Mutations at the interface between a nanobody and a RidA family protein

Target, a RidA family protein from Comamonadaceae (possibly one domain of it): MFVSGATAGTAAPYDTAQQTRIVFDKILARLAEHGATRDDIRKLTVFLTDIREYALFSEVRNQLFADSPAPPASSAVEARLGSASVRVEIEAIAVRLGG

Starting binder, a nanobody of 126 residues: QVQLQESGGGLVQAGGSLRLSCAASGSLSSFYALGWYRQAPGKEREFVAGIIFFGTTDYADSVKGRFTISRDNAKNTVYLQMNSLKPEDTAVYYCAVRLPSRGGGRVFGLDGMSYWGQGTQVTVSS

Predicted structure:
């Protein structure tokens, strides 16, 4: 199951951590629609407009997965995104265990 | 196991306001989703408002612009501020929480909720 790249949208808050929170909530809602959970995520691919802000993204990710027995692998790269206000985009790959 | 206790219900005239509270015995910050639901006599329970893990909110169309969900993680309490109440808002209101391990259905779907409160009555007179 692939969750296509999600962003906080063009009216997003100015900081990468706040945008990451919005994006993860979108991913969680989409996973639920397909019967998947946070614990089914195996891979995150992260696009940041400024890679020096990686820690702002990673602190939020770590909050989401703090009690996960198997947090996903993640890769982050710097990229120019589709709007000047967008600072982060995240794709997720999820695999349901046992099904 | 998590215990949820609603309060703040009562009788109010149309156009009035109420604030519901839901106290949780565990940490609210660890749940996948939190929500308010309602059930009128003879009707099925329906979604009213919800908060996803990091704070994104959603509302049923019938309450958008009138109701506001919020939470206070320090107090482990979820709130529902209900303004501009109408007789059609009369129902028992329930809070519910969804564990991160709970799969299936829409994020705020009834089948996805892990724990429910006992409910609080809201009656809106015309």
């Amino acid at each position: 199951m692939f969750v296509s790249g999600a962003t906080a949208g063009t009216a997003a808050p100015y900081d990468t951590a706040q945008q990451t929170r919005i994006v993860f909530d979108k991913i969680l809602a989409r996973l639920a629609e397909h019967g998947a959970t946070r614990d089914d995520i195996r891979k995150l691919t992260v696009f940041l407009t400024d890679i020096r802000e990686y820690a702002l993204f990673s602190e939020v990710r770590n909050q989401l997965f703090a009690d996960s027995p198997a947090p996903p692998a993640s890769s982050a790269v710097e990229a120019r995104l589709g709007s000047a206000s967008v600072r982060v985009e995240i794709e997720a790959i999820a695999v349901r265990l046992g099904g | 196991q998590v215990q949820l206790q609603e309060s703040g219900g009562g009788l109010v005239q149309a156009g009035g306001s109420l604030r519901l509270s839901c106290a949780a015995s565990g940490s609210l910050s660890s749940f996948y989703a939190l929500g308010w639901y309602r059930q009128a006599p003879g009707k099925e329970r329906e979604f009213v408002a919800g908060i996803i893990f990091f704070g994104t909110t959603d509302y049923a169309d019938s309450v958008k612009g009138r109701f506001t969900i919020s939470r206070d993680n320090a107090k482990n309490t979820v709130y529902l501020q209900m303004n501009s109440l109408k007789p059609e808002d009369t129902a028992v209101y329930y809070c519910a929480v969804r564990l991160p391990s709970r799969g299936g259905g829409r994020v705020f779907g009834l089948d996805g909720m892990s724990y429910w409160g006992q409910g609080t009555q809201v009656t809106v007179s015309s």

Binder residues are numbered sequentially along the chain shown. The site on the target is mostly helical, with Arg21, Ile22, Phe24, Asp25, Leu28, Ala29, Ala32, Glu33, Arg38, Val60, Gln63 and Leu64 in helices and Gly35, Ala36 and Thr37 in a loop. It therefore combines greasy patches with charged residues of both signs. Every structure here is a computer model, and every verdict on binding is read from such models; nothing was measured.

In the starting design, CDR2 makes most of the contacts. Phe54 packs against Arg21, Phe24, Asp25, Val60, Gln63 and Leu64, while Phe53 packs against Leu28, Gln63 and Leu64. The backbones of Phe53, Phe54, Gly55 and Thr56 all hydrogen-bond to Asp25, as does the Thr56 side chain, and Ile52 packs on Asp25 and Leu28. In CDR1, Tyr32 lies against Leu28 and Arg38, and its side chain hydrogen-bonds to the backbone of Leu28. In CDR3, Pro100 packs on Arg38, Val107 packs on Ala29, and Gly105 pairs backbone to backbone with Ala32 and Glu33.

1. If F53L is engineered into this binder, the target is predicted to find it a looser partner. Phe53, in CDR2, gives up its packing on Gln63 and Leu64 and its backbone hydrogen bond to Asp25; Leu53 keeps only Leu28. The Tyr32 side chain also moves its hydrogen bond from the backbone of Leu28 to that of Arg38. Leucine is smaller than phenylalanine and probably covers less of this surface. The starting design remains the best design so far.

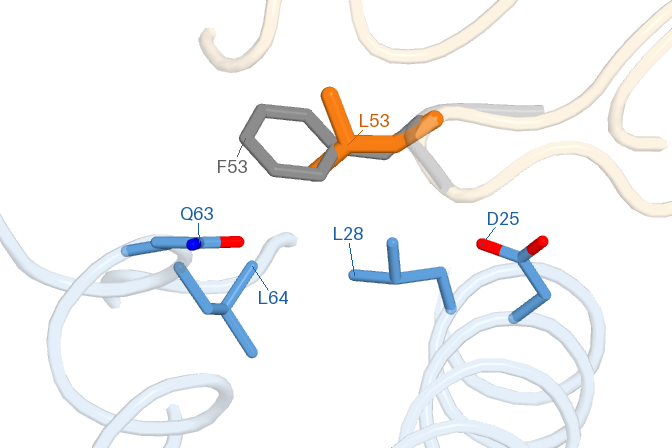
F53L in CDR2, with the old side chain in gray, the new one in orange and the target's Asp25, Leu28, Gln63 and Leu64 in blue. Dashes in these pictures mark polar contacts in a single prediction; the discussion ignores those that don't recur across predictions.

2. The second design carries R106I, and the predicted direction of binding is downward. Arg106, in CDR3, only grazes the target's Ala32, and so does Ile106. Elsewhere, Tyr32 loses its packing on Arg38. The mutation also removes a positive charge close to the acidic Glu33, which may explain the loss, although no salt bridge is modelled there beforehand. The mutation is not kept.

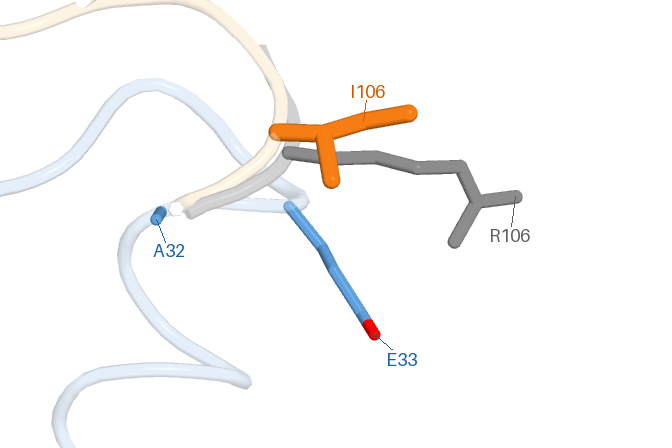
R106I in CDR3, shown with the target's Ala32 and Glu33.

3. R98H: predicted binding deteriorates versus the best design so far, still the starting one. Residue 98, in CDR3, has only a marginal contact with Ala32 before and after, so the local contacts do not account for the result. Further away, Tyr32 switches its hydrogen bond from the backbone of Leu28 to that of Arg38, Ile52 loses Leu28, and two of the binder's own arginines, Arg96 and Arg102, come close together. That last change places like charges side by side and may contribute. Arg98 stays.

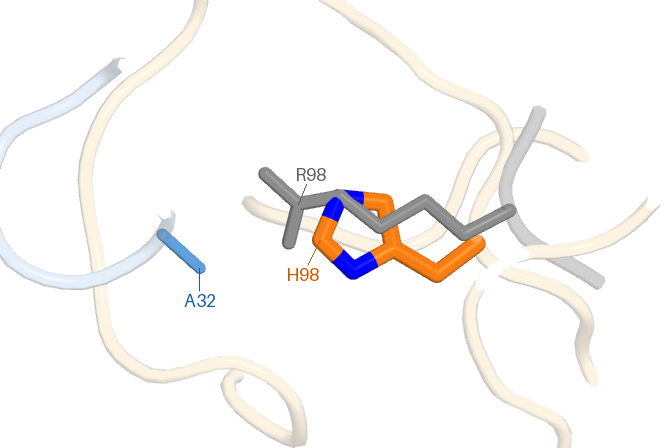
R98H in CDR3, shown with the target's Ala32.

4. For the Y32L variant, the models predict stronger binding than the best design so far. Tyr32, in CDR1, loses its side-chain hydrogen bond to the backbone of Leu28 and its packing on Arg38, while Leu32 still packs on Leu28. Ile52 and Phe53 lose their packing on Leu28, but Gly104 gains a backbone pairing with Ala32. A plausible reason is that leucine meets the nonpolar Leu28 without a polar hydroxyl to satisfy. Y32L is carried forward, and later designs are built on it.

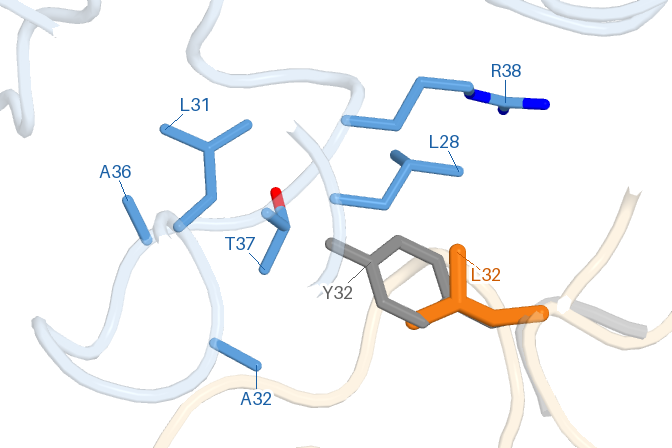
Y32L in CDR1, shown with the target's Leu28, Leu31, Ala32, Ala36, Thr37 and Arg38.

5. If F53L is engineered into the binder again, now alongside Leu32, the target is predicted to find it an unchanged partner. Phe53 here packs on Gln63 and Leu64; Leu53 packs on Leu28 instead. One nonpolar contact replaces others, which may be why the loss seen with Tyr32 present does not recur. Phe53 is retained.

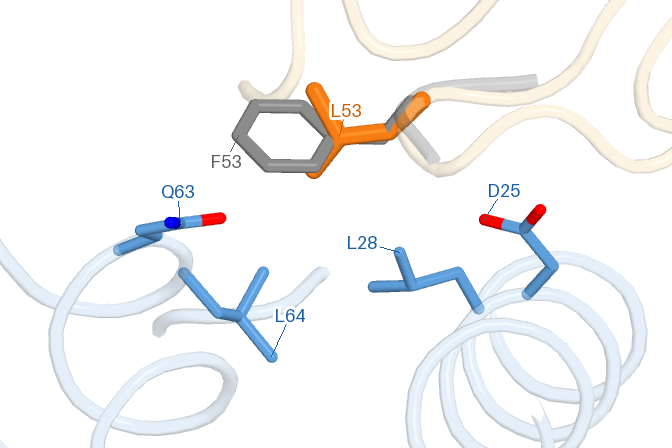
F53L in the Leu32 background, shown with the target's Asp25, Leu28, Gln63 and Leu64.

6. The next mutation is R98F, and the predicted direction is downward, by a large margin. Arg98 hardly meets Ala32, whereas Phe98 packs on it, and the whole binder shifts on the target. Pro100 gains contacts with Ala32 and Gly35, and Phe53 trades Gln63 for Leu28, but Gly104 loses its backbone pairing with Ala32. The bulky ring probably cannot be accommodated without this shift. The extra contacts do not rescue the design, and Arg98 stays.

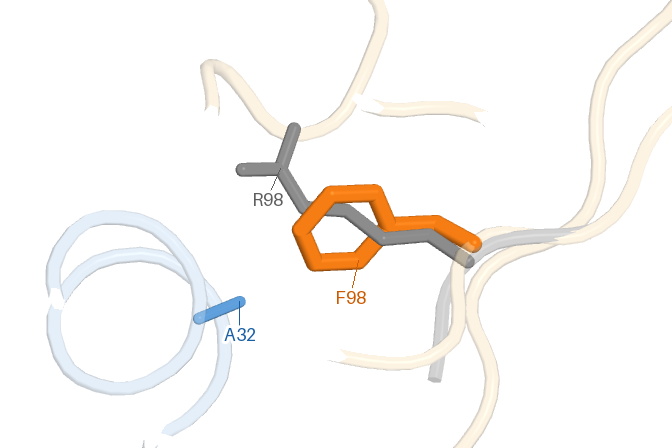
R98F, with the old binder laid onto the new pose and the target's Ala32 drawn.

7. G104R: predicted binding holds steady versus the best design so far. Gly104, in CDR3, pairs through its backbone with Ala32; Arg104 loses that bond and makes only slight contact with Ala32 and Gly35. The arginine side chain is long and flexible, so it can probably find room without clashing. Glycine is kept.

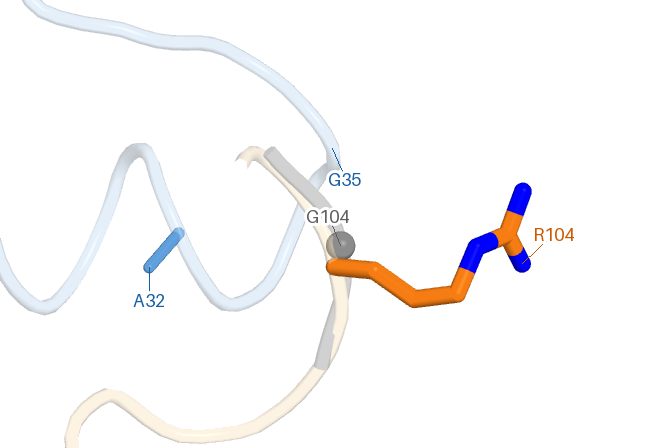
G104R in CDR3, shown with the target's Ala32 and Gly35.

8. The P100L variant is predicted to bind more strongly than the best design so far. Pro100, in CDR3, packs on Arg38, and Leu100 does the same. Phe53 meanwhile exchanges Gln63 for Leu28. Leucine is longer and more flexible than proline, so it may lie better along the nonpolar stretch of the arginine side chain. P100L joins Y32L in the best design so far.

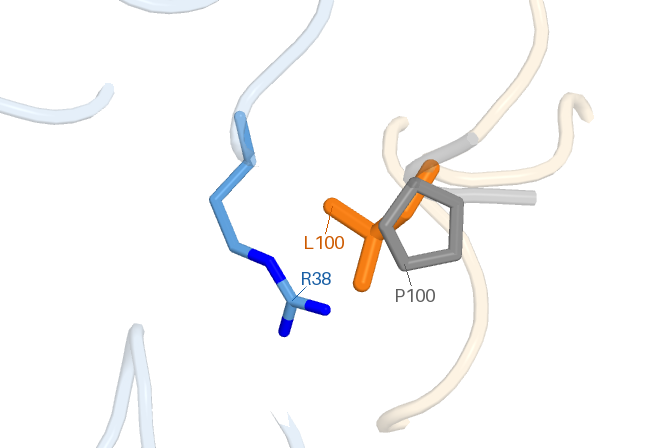
P100L in CDR3, shown with the target's Arg38.

9. If G104Y is engineered into this binder, the target is expected to find it an unchanged partner. Tyr104 keeps the backbone pairing with Ala32 that Gly104 makes, and its ring adds no clear contact. It probably points largely away from the target, which would explain the neutral result. The mutation is not carried forward.

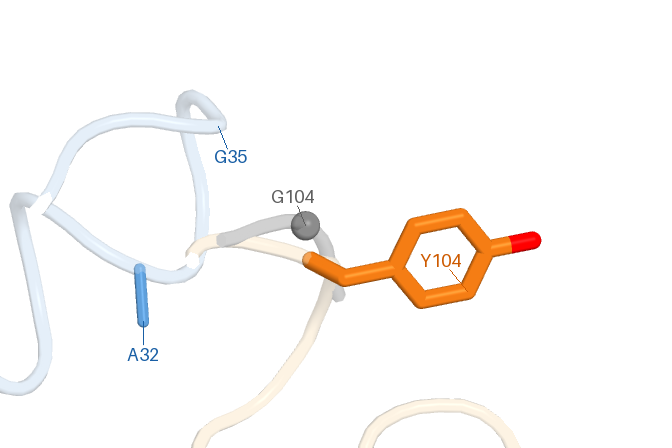
G104Y in CDR3, shown with the target's Ala32 and Gly35.

10. With V107G, predicted binding moves in neither direction. Val107, in CDR3, loses its packing on Ala29, and Gly107 pairs through its backbone with Ala32 instead. Gly104 loses its pairing with Ala32, and Gly105 loses those with Ala32 and Glu33. In return, Leu32 packs on Thr37, Ile52 on Leu28 and Phe53 on Gln63. The gains and losses may roughly cancel. Val107 remains.

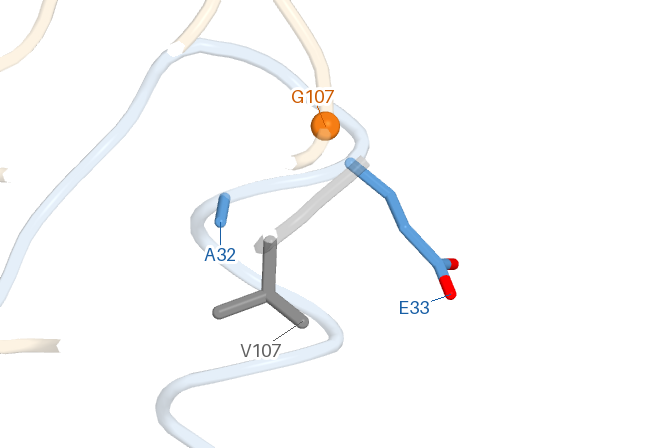
V107G, with the old binder laid onto the new pose and the target's Ala32 and Glu33 drawn.

11. G55H: binding is predicted to deteriorate versus the best design so far. Gly55, in CDR2, makes a backbone hydrogen bond to Asp25, and His55 preserves it while also packing on Arg21. The added contact does not help, perhaps because histidine offers no negative charge to complement that arginine. Gly55 is kept.

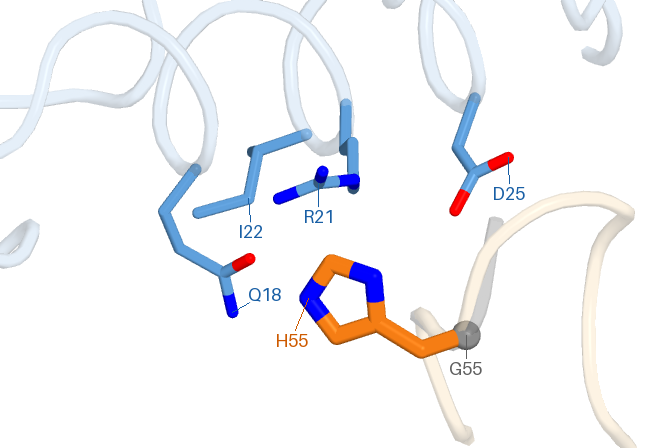
G55H in CDR2, shown with the target's Gln18, Arg21, Ile22 and Asp25.

12. The G105D variant is predicted to bind as strongly as the best design so far. Gly105, in CDR3, pairs backbone to backbone with Ala32 and Glu33; Asp105 retains only the pairing with Glu33. The contacts alone would suggest a small loss, and they do not explain why none appears. The glycine stays.

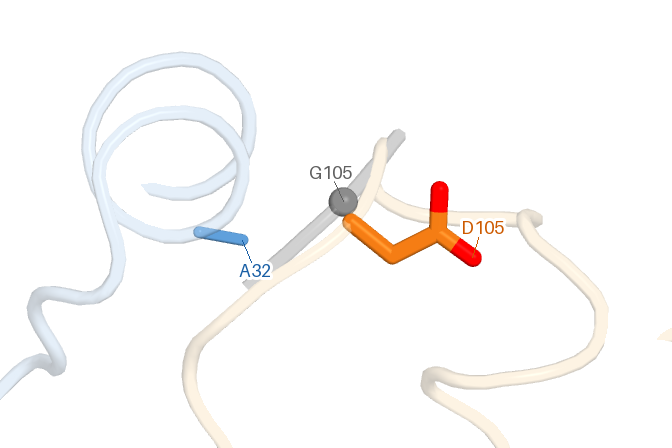
G105D in CDR3, shown with the target's Ala32.

13. If G105N is engineered in at the same position, the target is again predicted to find the binder an unchanged partner. Asn105 keeps both backbone pairings, with Ala32 and Glu33. Because these bonds do not involve the side chain, a modest polar group can probably be added without disturbing them. The best design so far is unaltered.

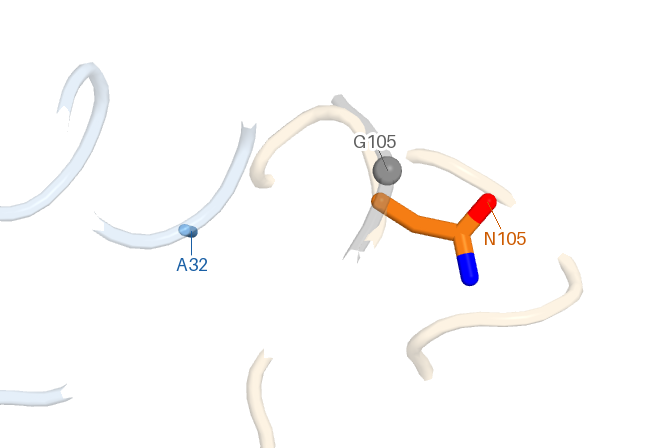
G105N in CDR3, shown with the target's Ala32.

14. The mutation I52V likewise gives no predicted change in binding. Ile52, in CDR2, packs on Asp25, and Val52 does too. Arg106 gains a salt bridge with Glu33, yet this brings no predicted benefit. Valine is only slightly smaller than isoleucine and equally nonpolar, which fits the flat result. Ile52 is retained.

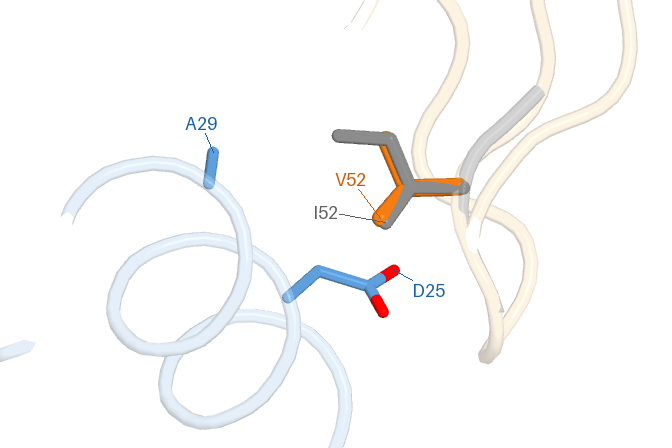
I52V in CDR2, shown with the target's Asp25 and Ala29.

15. F54W: predicted binding deteriorates badly versus the best design so far. Phe54, in CDR2, has the widest set of contacts in the interface. Trp54 keeps the backbone hydrogen bond to Asp25 and the packing on Arg21, Asp25, Val60, Gln63 and Leu64, losing only Phe24. So large a penalty from so small a change in contacts suggests that the bigger indole ring fits poorly where phenylalanine sits. Phe54 stays.

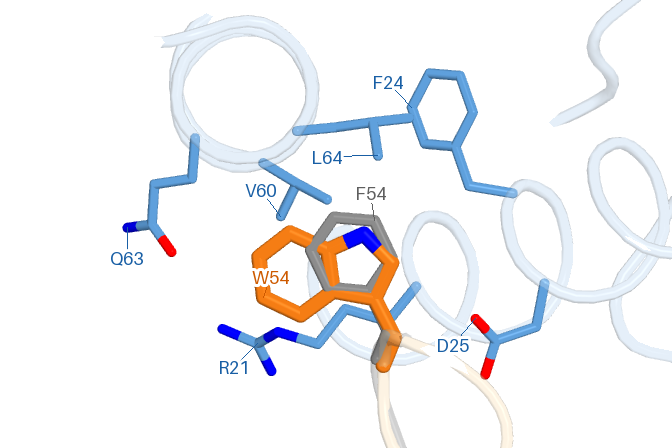
F54W in CDR2, shown with the target's Arg21, Phe24, Asp25, Val60, Gln63 and Leu64.

16. The F53Y variant is predicted to bind as strongly as the best design so far. Tyr53 reproduces the contacts of Phe53: the backbone hydrogen bond to Asp25 and packing on Leu28 and Leu64. The aromatic ring is preserved, and the added hydroxyl finds no new partner, which is consistent with a neutral outcome. Phe53 is kept.

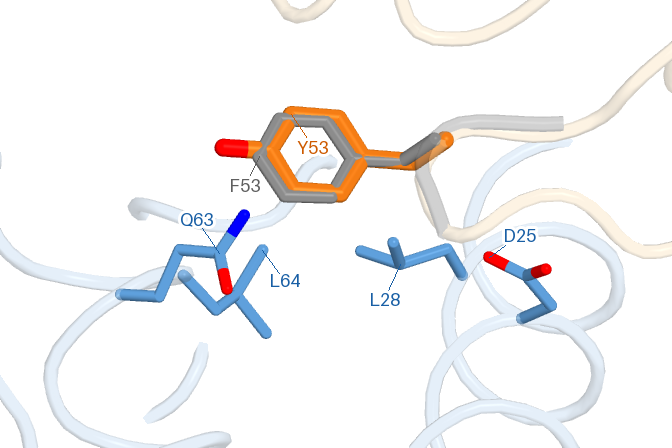
F53Y in CDR2, shown with the target's Asp25, Leu28, Gln63 and Leu64.

17. If G103S is engineered into this binder, the target is predicted to find it an unchanged partner. Gly103, in CDR3, lightly touches Ala32, Gly35, Ala36 and Thr37, while Ser103 packs on Gly35 and Ala36. Gly105 loses its backbone pairing with Ala32, which may offset the gain. The mutation is set aside.

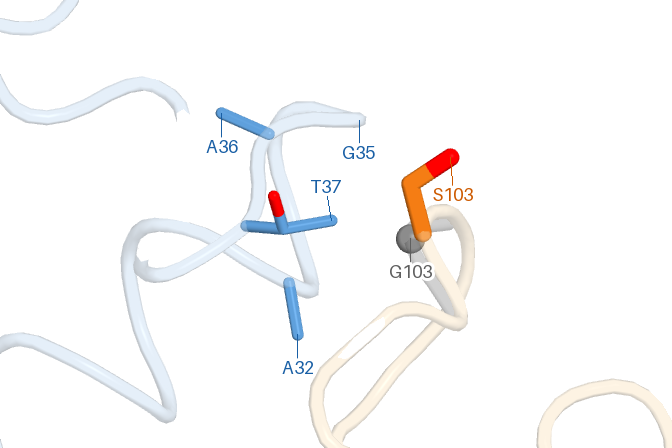
G103S in CDR3, shown with the target's Ala32, Gly35, Ala36 and Thr37.

18. For I52H, the predicted direction of binding is neither up nor down. His52 packs on Asp25 as Ile52 does, although Phe53 loses its packing on Leu28. A polar ring beside an acidic residue is chemically reasonable and may make up for that loss. Ile52 remains.

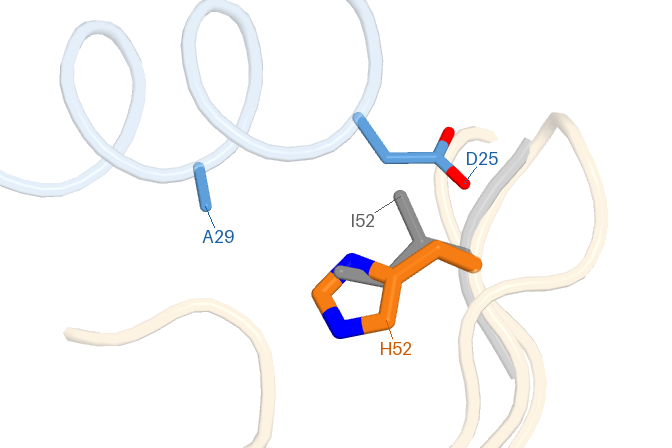
I52H in CDR2, shown with the target's Asp25 and Ala29.

The best design overall is the starting nanobody with Y32L/P100L, and it is predicted to bind far more strongly than the start. The model of its complex is a confident one, though whether it binds in reality is unknown.

Final binder: QVQLQESGGGLVQAGGSLRLSCAASGSLSSFLALGWYRQAPGKEREFVAGIIFFGTTDYADSVKGRFTISRDNAKNTVYLQMNSLKPEDTAVYYCAVRLLSRGGGRVFGLDGMSYWGQGTQVTVSS

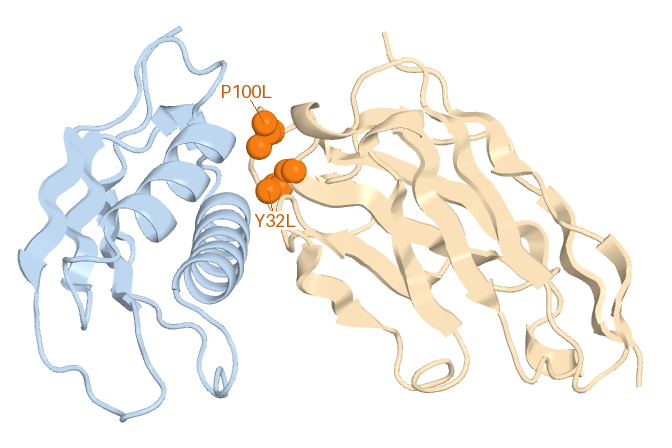
The whole final complex, with the target in pale blue, the binder in pale orange and the side chains that differ from the start as orange spheres.

What this target wants, according to the predictions, is a CDR2 loop that holds Asp25 through its backbone and sets aromatic side chains on the neighbouring helical surface. Position 54 carries the broadest contact and favors phenylalanine; tryptophan is to be avoided. Position 53 accepts phenylalanine or tyrosine, while leucine is costly beside Tyr32 but neutral beside Leu32. Position 55 favors glycine over histidine. Thr56 hydrogen-bonds to Asp25 through both backbone and side chain, but no substitution tests it. Position 52 tolerates isoleucine, valine or histidine against Asp25.

Outside CDR2, the predictions favor leucine at position 32, facing Leu28, and at position 100, against Arg38. Arginine is best left at positions 98 and 106, even though it makes little direct contact: histidine or phenylalanine at 98, and isoleucine at 106, are all predicted to weaken binding. Positions 103, 104, 105 and 107 tolerate the changes tried, so they offer freedom rather than clear gains. A new contact is not in itself an improvement, as R98F and G55H both show.